Client: A phenylalanine sits on a helix in this site, among nonpolar residues flanked by charges. My target is bacterial thioredoxin 2, and I have a 92-residue minibinder for it.

Target sequence: MSTQTITSENFRDTIDKDGIVLLDFWADWCGPCKRFSPVYEQVSEEYPDHVFGKIDTEANQELAAGLQIQSIPTLMAFRDGILVYRDAGALPPRR

Starting binder: MREEKFAALLEEYFKYVKENYDIDEDEYAFVKSALNVFFLLLYLSGPDGEITPESYEKPYELFFKILDDEDEEVIELFRKMYKEFIEMLEKQ

Here is the predicted structure of the unmutated complex.
Amino acid sequence: MSTQTITSENFRDTIDKDGIVLLDFWADWCGPCKRFSPVYEQVSEEYPDHVFGKIDTEANQELAAGLQIQSIPTLMAFRDGILVYRDAGALPPRR
Amino acid sequence: MREEKFAALLEEYFKYVKENYDIDEDEYAFVKSALNVFFLLLYLSGPDGEITPESYEKPYELFFKILDDEDEEVIELFRKMYKEFIEMLEKQ
């Protein structure tokens, strides 16, 4: 199994790793997320030097809210602990 | 190419897809996710994030190997979208 389950407990340690960390935000009610999941897992097998994390947004609601995840599927990428890519789910201004 | 420019180009391309392709929201979300991961890995594979014809050949072959189980219509859609975005990148 090449993907890693990410929660609020290991999130910071995961994104702080050297190299490339990808995060896939999903939920069971999200059909496109579930259709994408096997693609994500197969890709992870071809890039063993990168971390492919998966975050269940229903199980980690505070983490998802803190990261301002407003739509799923969403993909984020970190390089050497720095956010370098975030899927365009621009948050509408709440204030 | 800088990460911010790459991200902006990818977002521009997905807006184009949503506006110009006749696909429903669920299919769009899946297509976007699949292409997103491959284009991002293409970008991140090089030492300096540079994209050349040589750098995209292996990811292209992997991507379509993984998608081999999809319907032919979906695969042809991915081929067209992949080519369009690569051409967009090459114009930069």

Consultant: That is the target's F36. The binder's second helix lies across it, with the first helix beside the target's Y85 and the third near its V43. All structures and outcomes here are computed, not measured.

Client: Would ordering the binder edits K32L/V37M give me a better binder?

Consultant: No, the prediction is a worse one. In the second helix, M37 reaches beyond the target's F36 and L75 to V39, Y40 and V43, but L32 gives up a salt bridge with the target's D87. The extra packing may not repay that loss.

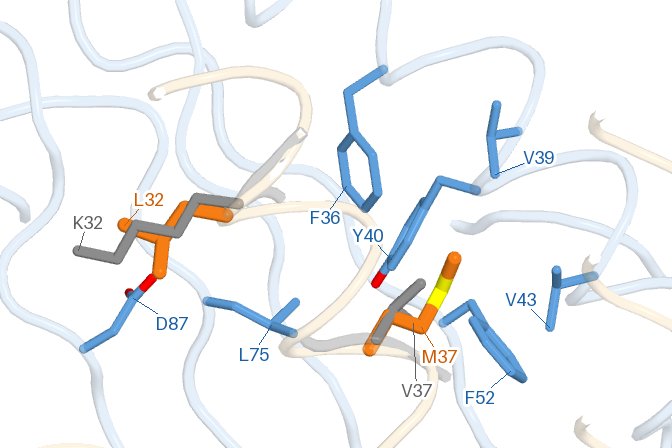
K32L/V37M near the target's F36, V43 and D87, with old side chains gray, new ones orange and target residues blue. The close-ups each come from a single predicted structure, whose polar contacts are dashed; the text counts only contacts that most of the models share.

Client: How would L10W/S33W change engagement with the target?

Consultant: It is predicted to weaken. In the first helix, W10 trades packing against the target's Y85 for a hydrogen bond to D87. W33 extends past the target's F36 and P73 to T74, L75 and D87 through G89, perhaps more bulk than fits comfortably.

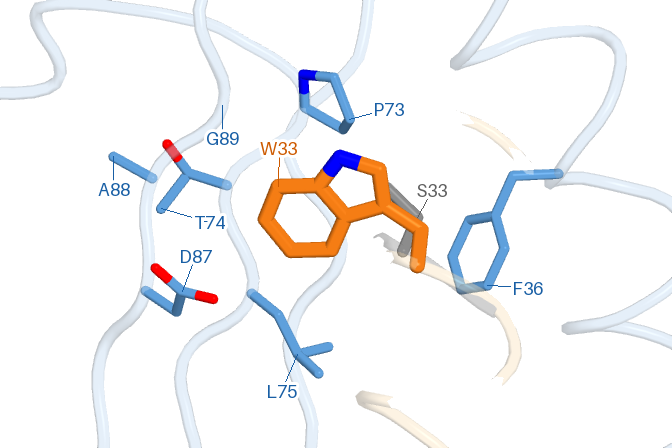
S33W with the target's F36, P73, L75 and D87.

Client: Would it bind better or worse after D26E/I66Y?

Consultant: Worse, as modelled. E26 still rests on the target's P32. In the third helix, Y66 hydrogen-bonds to the target's E46 but leaves V39 and V43, which probably prefer isoleucine's branched hydrocarbon.

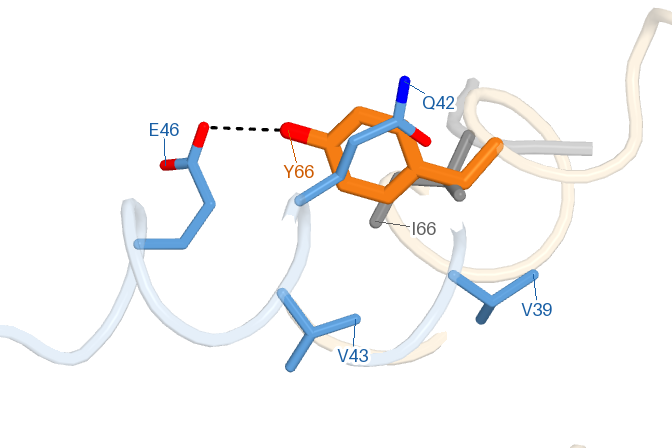
I66Y with the target's V39, Q42, V43 and E46.

Client: Is F30H/L41F worth ordering?

Consultant: No, it is predicted to be far worse, with no reliable placement on the target. Originally, F30 covers the target's R35, F36 and V39, while L41 sits against L22, Y47 and F52. Histidine is more polar and phenylalanine bulkier, but no new contacts can be read to test either explanation.

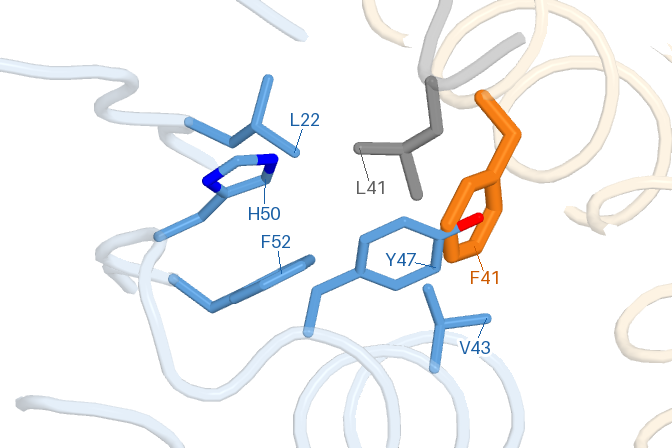
L41F laid onto the earlier design's pose, with the target's L22, Y47 and F52.

Client: What does E3D/A34V do to engagement?

Consultant: It strengthens the predicted engagement, making this variant the running best. A34 only grazes the target's F36, whereas V34 packs against F36 and V39, plausibly filling a nonpolar gap. D3 stays on the target's V84 but loses the R79 salt bridge in this model. Neither edit is tested alone.

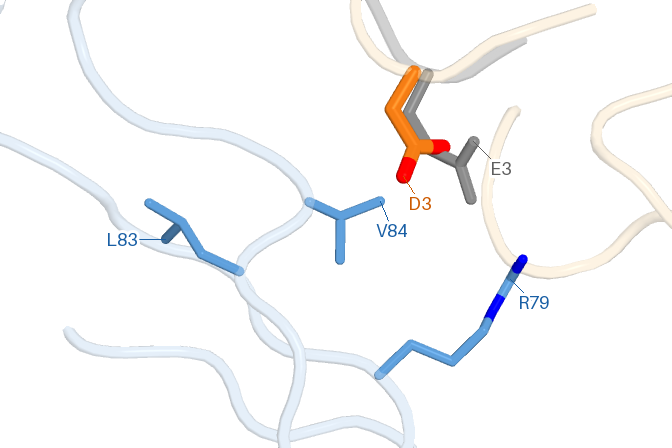
E3D with the target's R79 and V84.

Client: Building on that, better or worse with F30R/I66K?

Consultant: Computed binding is worse. R30 leaves the target's F36 and brings positive charge close to its R35, a likely repulsion, and the binder's E70 loses its salt bridge to that arginine. K66 drops the contact with the target's V43.

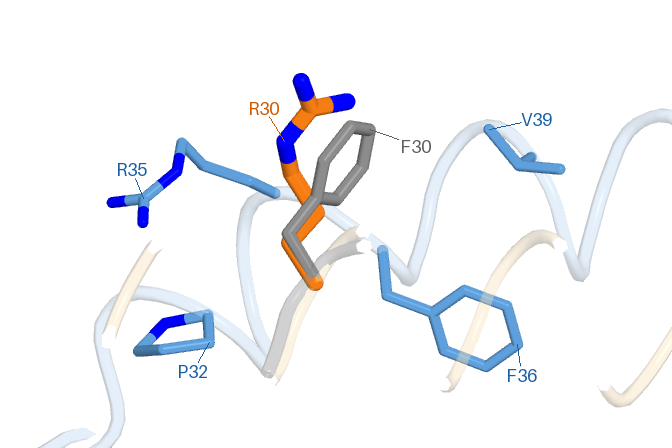
F30R with the target's P32, R35 and F36.

Client: Would F38Y/E70P get me a better binder?

Consultant: No, a much worse one is expected. Y38 touches the target's V43 just as phenylalanine does. P70, in a binder loop, cannot keep the salt bridge with the target's R35 and may also constrain the backbone.

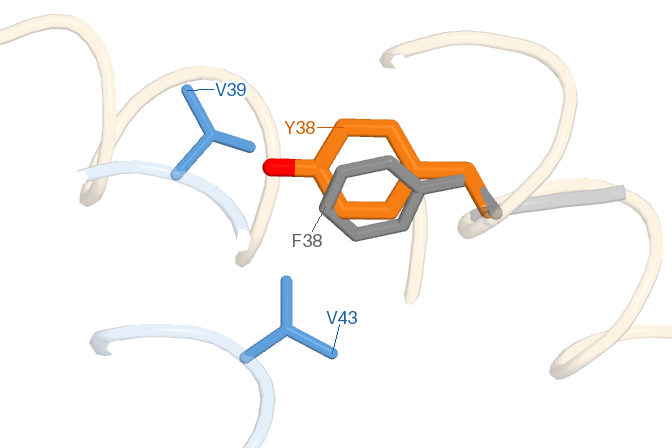
F38Y with the target's V39 and V43.

Client: How does engagement respond to S33Y/L44E?

Consultant: It weakens sharply in the prediction. Y33 adds hydrogen bonds to the target's D24 and T74 backbone, while the binder's A29 loses the target's P73, hinting again at crowding. E44 forms a salt bridge with the target's R79, yet puts a charge against nonpolar I20.

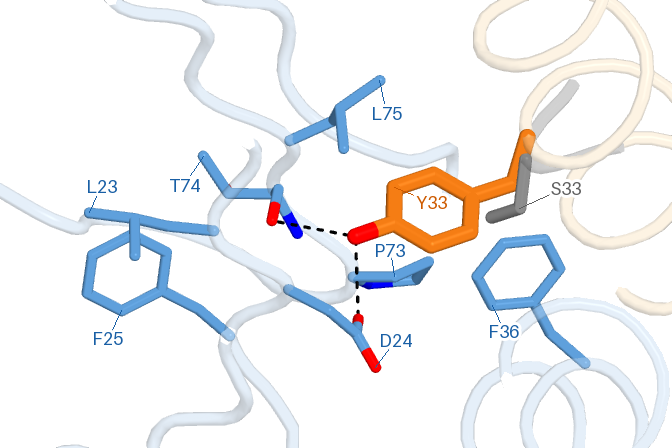
S33Y with the target's D24, F36, P73 and T74.

Client: Does binding get better or worse with A29M/K58E?

Consultant: Better, by prediction, so this becomes the running best. M29 meets the target's P32 and P73 as alanine does, possibly covering the rings more fully. E58 gives up a hydrogen bond to the target's E46 backbone, while the binder's V37 and F38 gain packing on the target's Y40 and V39. The contacts do not single out a cause.

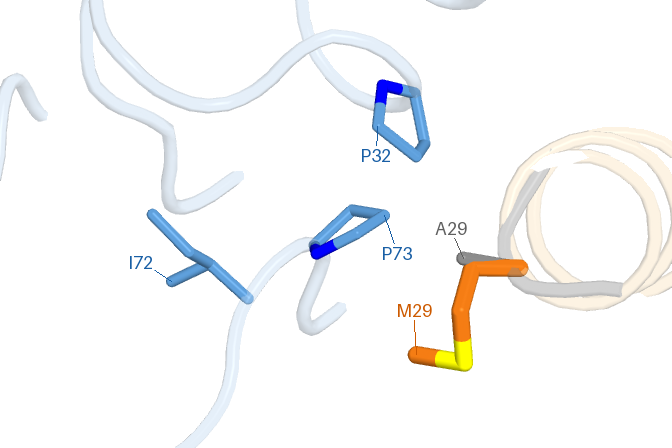
A29M with the target's P32, I72 and P73.

Client: Should I order F30Q/L62Y instead?

Consultant: No, its predicted binding is far worse. Q30 hydrogen-bonds to the target's R35 but abandons F36, and Y62 in the third helix keeps the target's E46 but loses Y47. Both give up packing against an aromatic ring, which may be the cost.

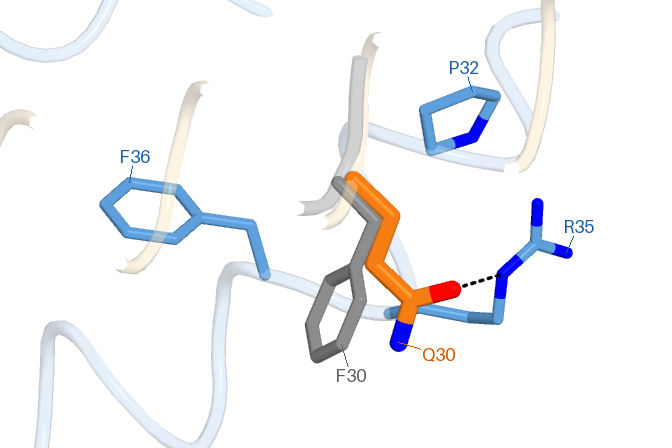
F30Q with the target's P32, R35 and F36.

Client: How would V34I/E70A affect engagement?

Consultant: Modelled engagement falls steeply. I34 keeps valine's partners, the target's F36 and V39, while A70 loses the R35 salt bridge. The parallel with E70P suggests that pairing matters, though isoleucine could also be too large.

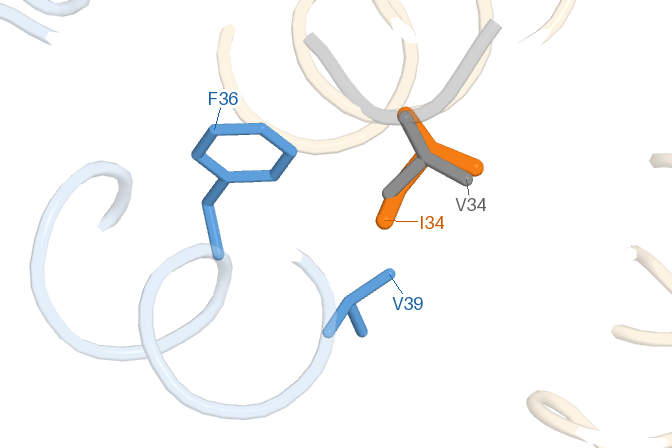
V34I with the target's F36 and V39.

Client: Better or worse after F30D/L44E?

Consultant: Far worse, the predictions say. D30 and E44 gain salt bridges with the target's R35 and R79 respectively. But D30 leaves the target's F36, and E44 again lies against I20. Charge pairs appear to be poor substitutes for nonpolar cover here.

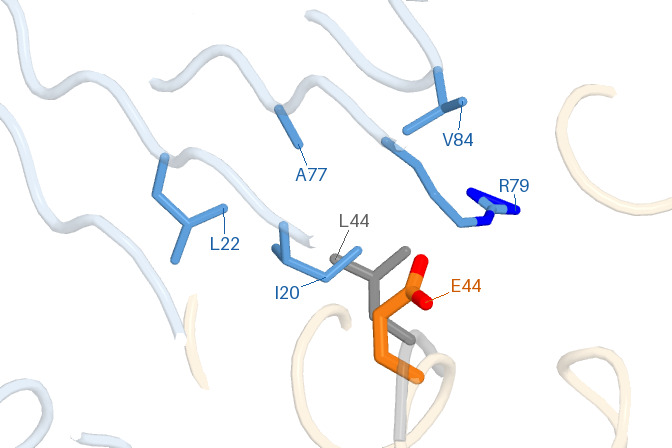
L44E with the target's I20, R79 and V84.

Client: Would L40M/L67K be a better one to order?

Consultant: No, it is computed to be much worse. M40 keeps the target's Y85 but swaps L75 for A77, so leucine's shape may suit these strands better. L67 just brushes the target's V39, and K67 makes no lasting contact. The binder's K32 also loses its salt bridge with the target's D87.

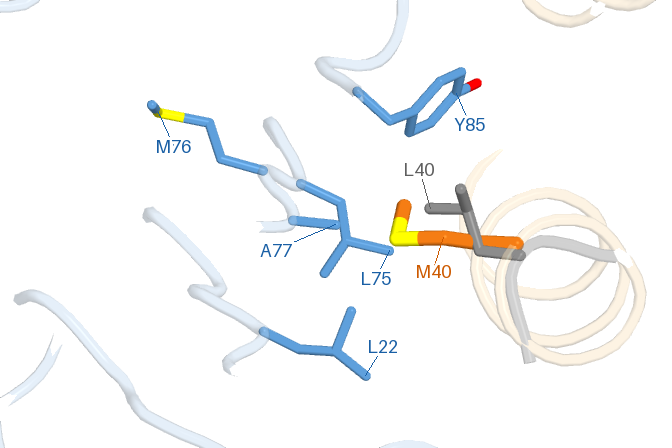
L40M with the target's L75, A77 and Y85.

Client: What happens to engagement with F63Y/I66V?

Consultant: It is expected to weaken. Y63 turns a faint contact with the target's Y47 into packing and a hydrogen bond. The shorter V66, however, keeps only the target's Q42, losing V39 and V43, so reach seems to matter there.

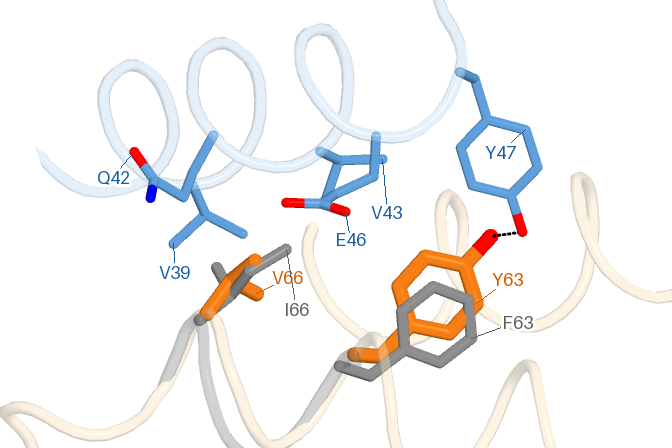
F63Y/I66V with the target's V39, Q42, V43 and Y47.

Client: Would E27Q/N36Y bind better or worse?

Consultant: Worse, in the model. Neutral Q27 loses the salt bridge with the target's R35. Y36 keeps the target's L75 and touches D87, but gives up asparagine's packing and hydrogen bond with Y85. Either loss could contribute.

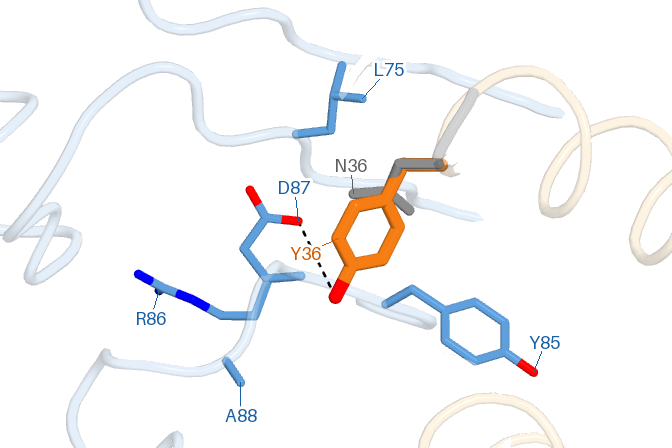
N36Y with the target's L75, Y85 and D87.

Client: Would ordering D3E/V34T improve on what I have?

Consultant: No, predicted binding is worse. E3 regains the salt bridge with the target's R79, but T34 scarcely meets F36 and V39. Threonine is about valine's size, so its polar hydroxyl is a plausible culprit.

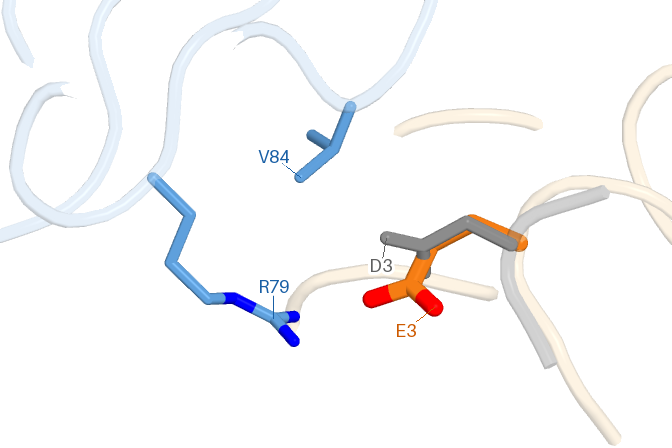
D3E with the target's R79 and V84.

Client: How would E11N/S33A change engagement?

Consultant: It is predicted to strengthen, and the variant becomes the running best. N11 removes a negative charge near the target's D87, keeps the Y85 hydrogen bond, and adds another to the R86 backbone, plus packing on Y85 and A88. A33 touches the target's P73 as well as F36. Relieved repulsion and a snug nonpolar fit could both help.

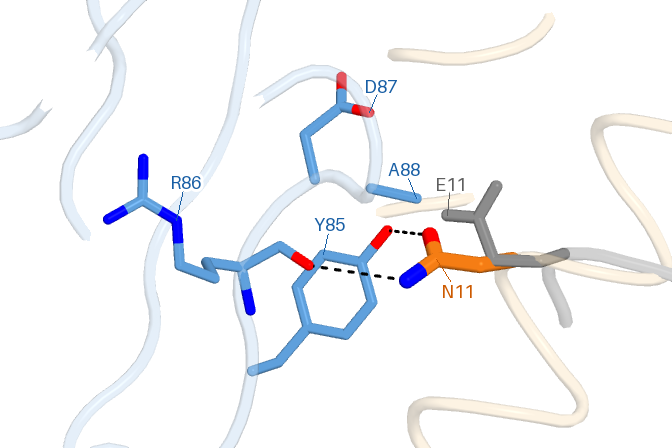
E11N with the target's Y85, R86, D87 and A88.

Client: And is binding better or worse after L41M/K65R?

Consultant: Neither, it is predicted to be similar, so the running best stands. M41 keeps the target's L22, V43, Y47 and F52 and adds H50, suggesting that a flexible nonpolar chain also fits. Position 65 has no stable target contact with either side chain.

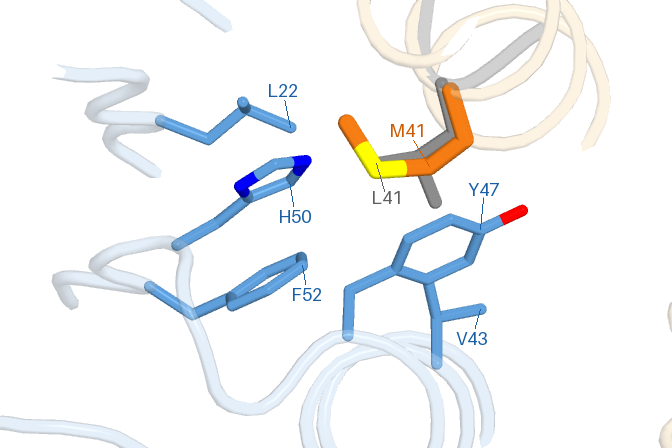
L41M with the target's L22, Y47, H50 and F52.

Client: Which design is best overall?

Consultant: The one carrying E3D/A34V, A29M/K58E and E11N/S33A. It is predicted to bind far better than the start, with a confidently modelled interface in which D3 does form a salt bridge with the target's R79.

Final binder: MRDEKFAALLNEYFKYVKENYDIDEDEYMFVKAVLNVFFLLLYLSGPDGEITPESYEEPYELFFKILDDEDEEVIELFRKMYKEFIEMLEKQ

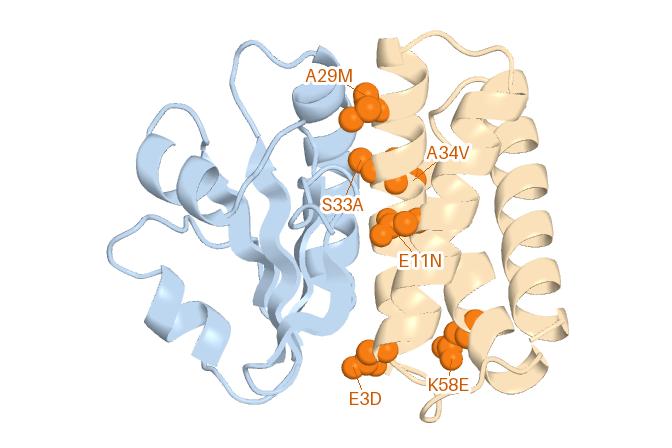
The final complex, with the target pale blue, the binder pale orange and side chains that differ from the start as orange spheres.

Client: So what does this target want from a binder?

Consultant: The edits come in pairs, so individual preferences are inferences. The predictions favor a nonpolar face on the binder's second helix: F30, a small A33, V34 and V37 around the target's F36, M29 over its prolines, L40 and L44 on its strands, and leucine or methionine at 41. In the third helix, they favor I66 against the target's V39 and V43, and L62 against Y47.

Around that core, they favor acidic E27 and E70 near the target's R35, K32 opposite its D87, and neutral N11 and N36 beside its Y85. They disfavor large aromatics at binder position 33, polar or charged replacements at 30, 34 and 44, and trading nonpolar packing for an extra hydrogen bond or salt bridge.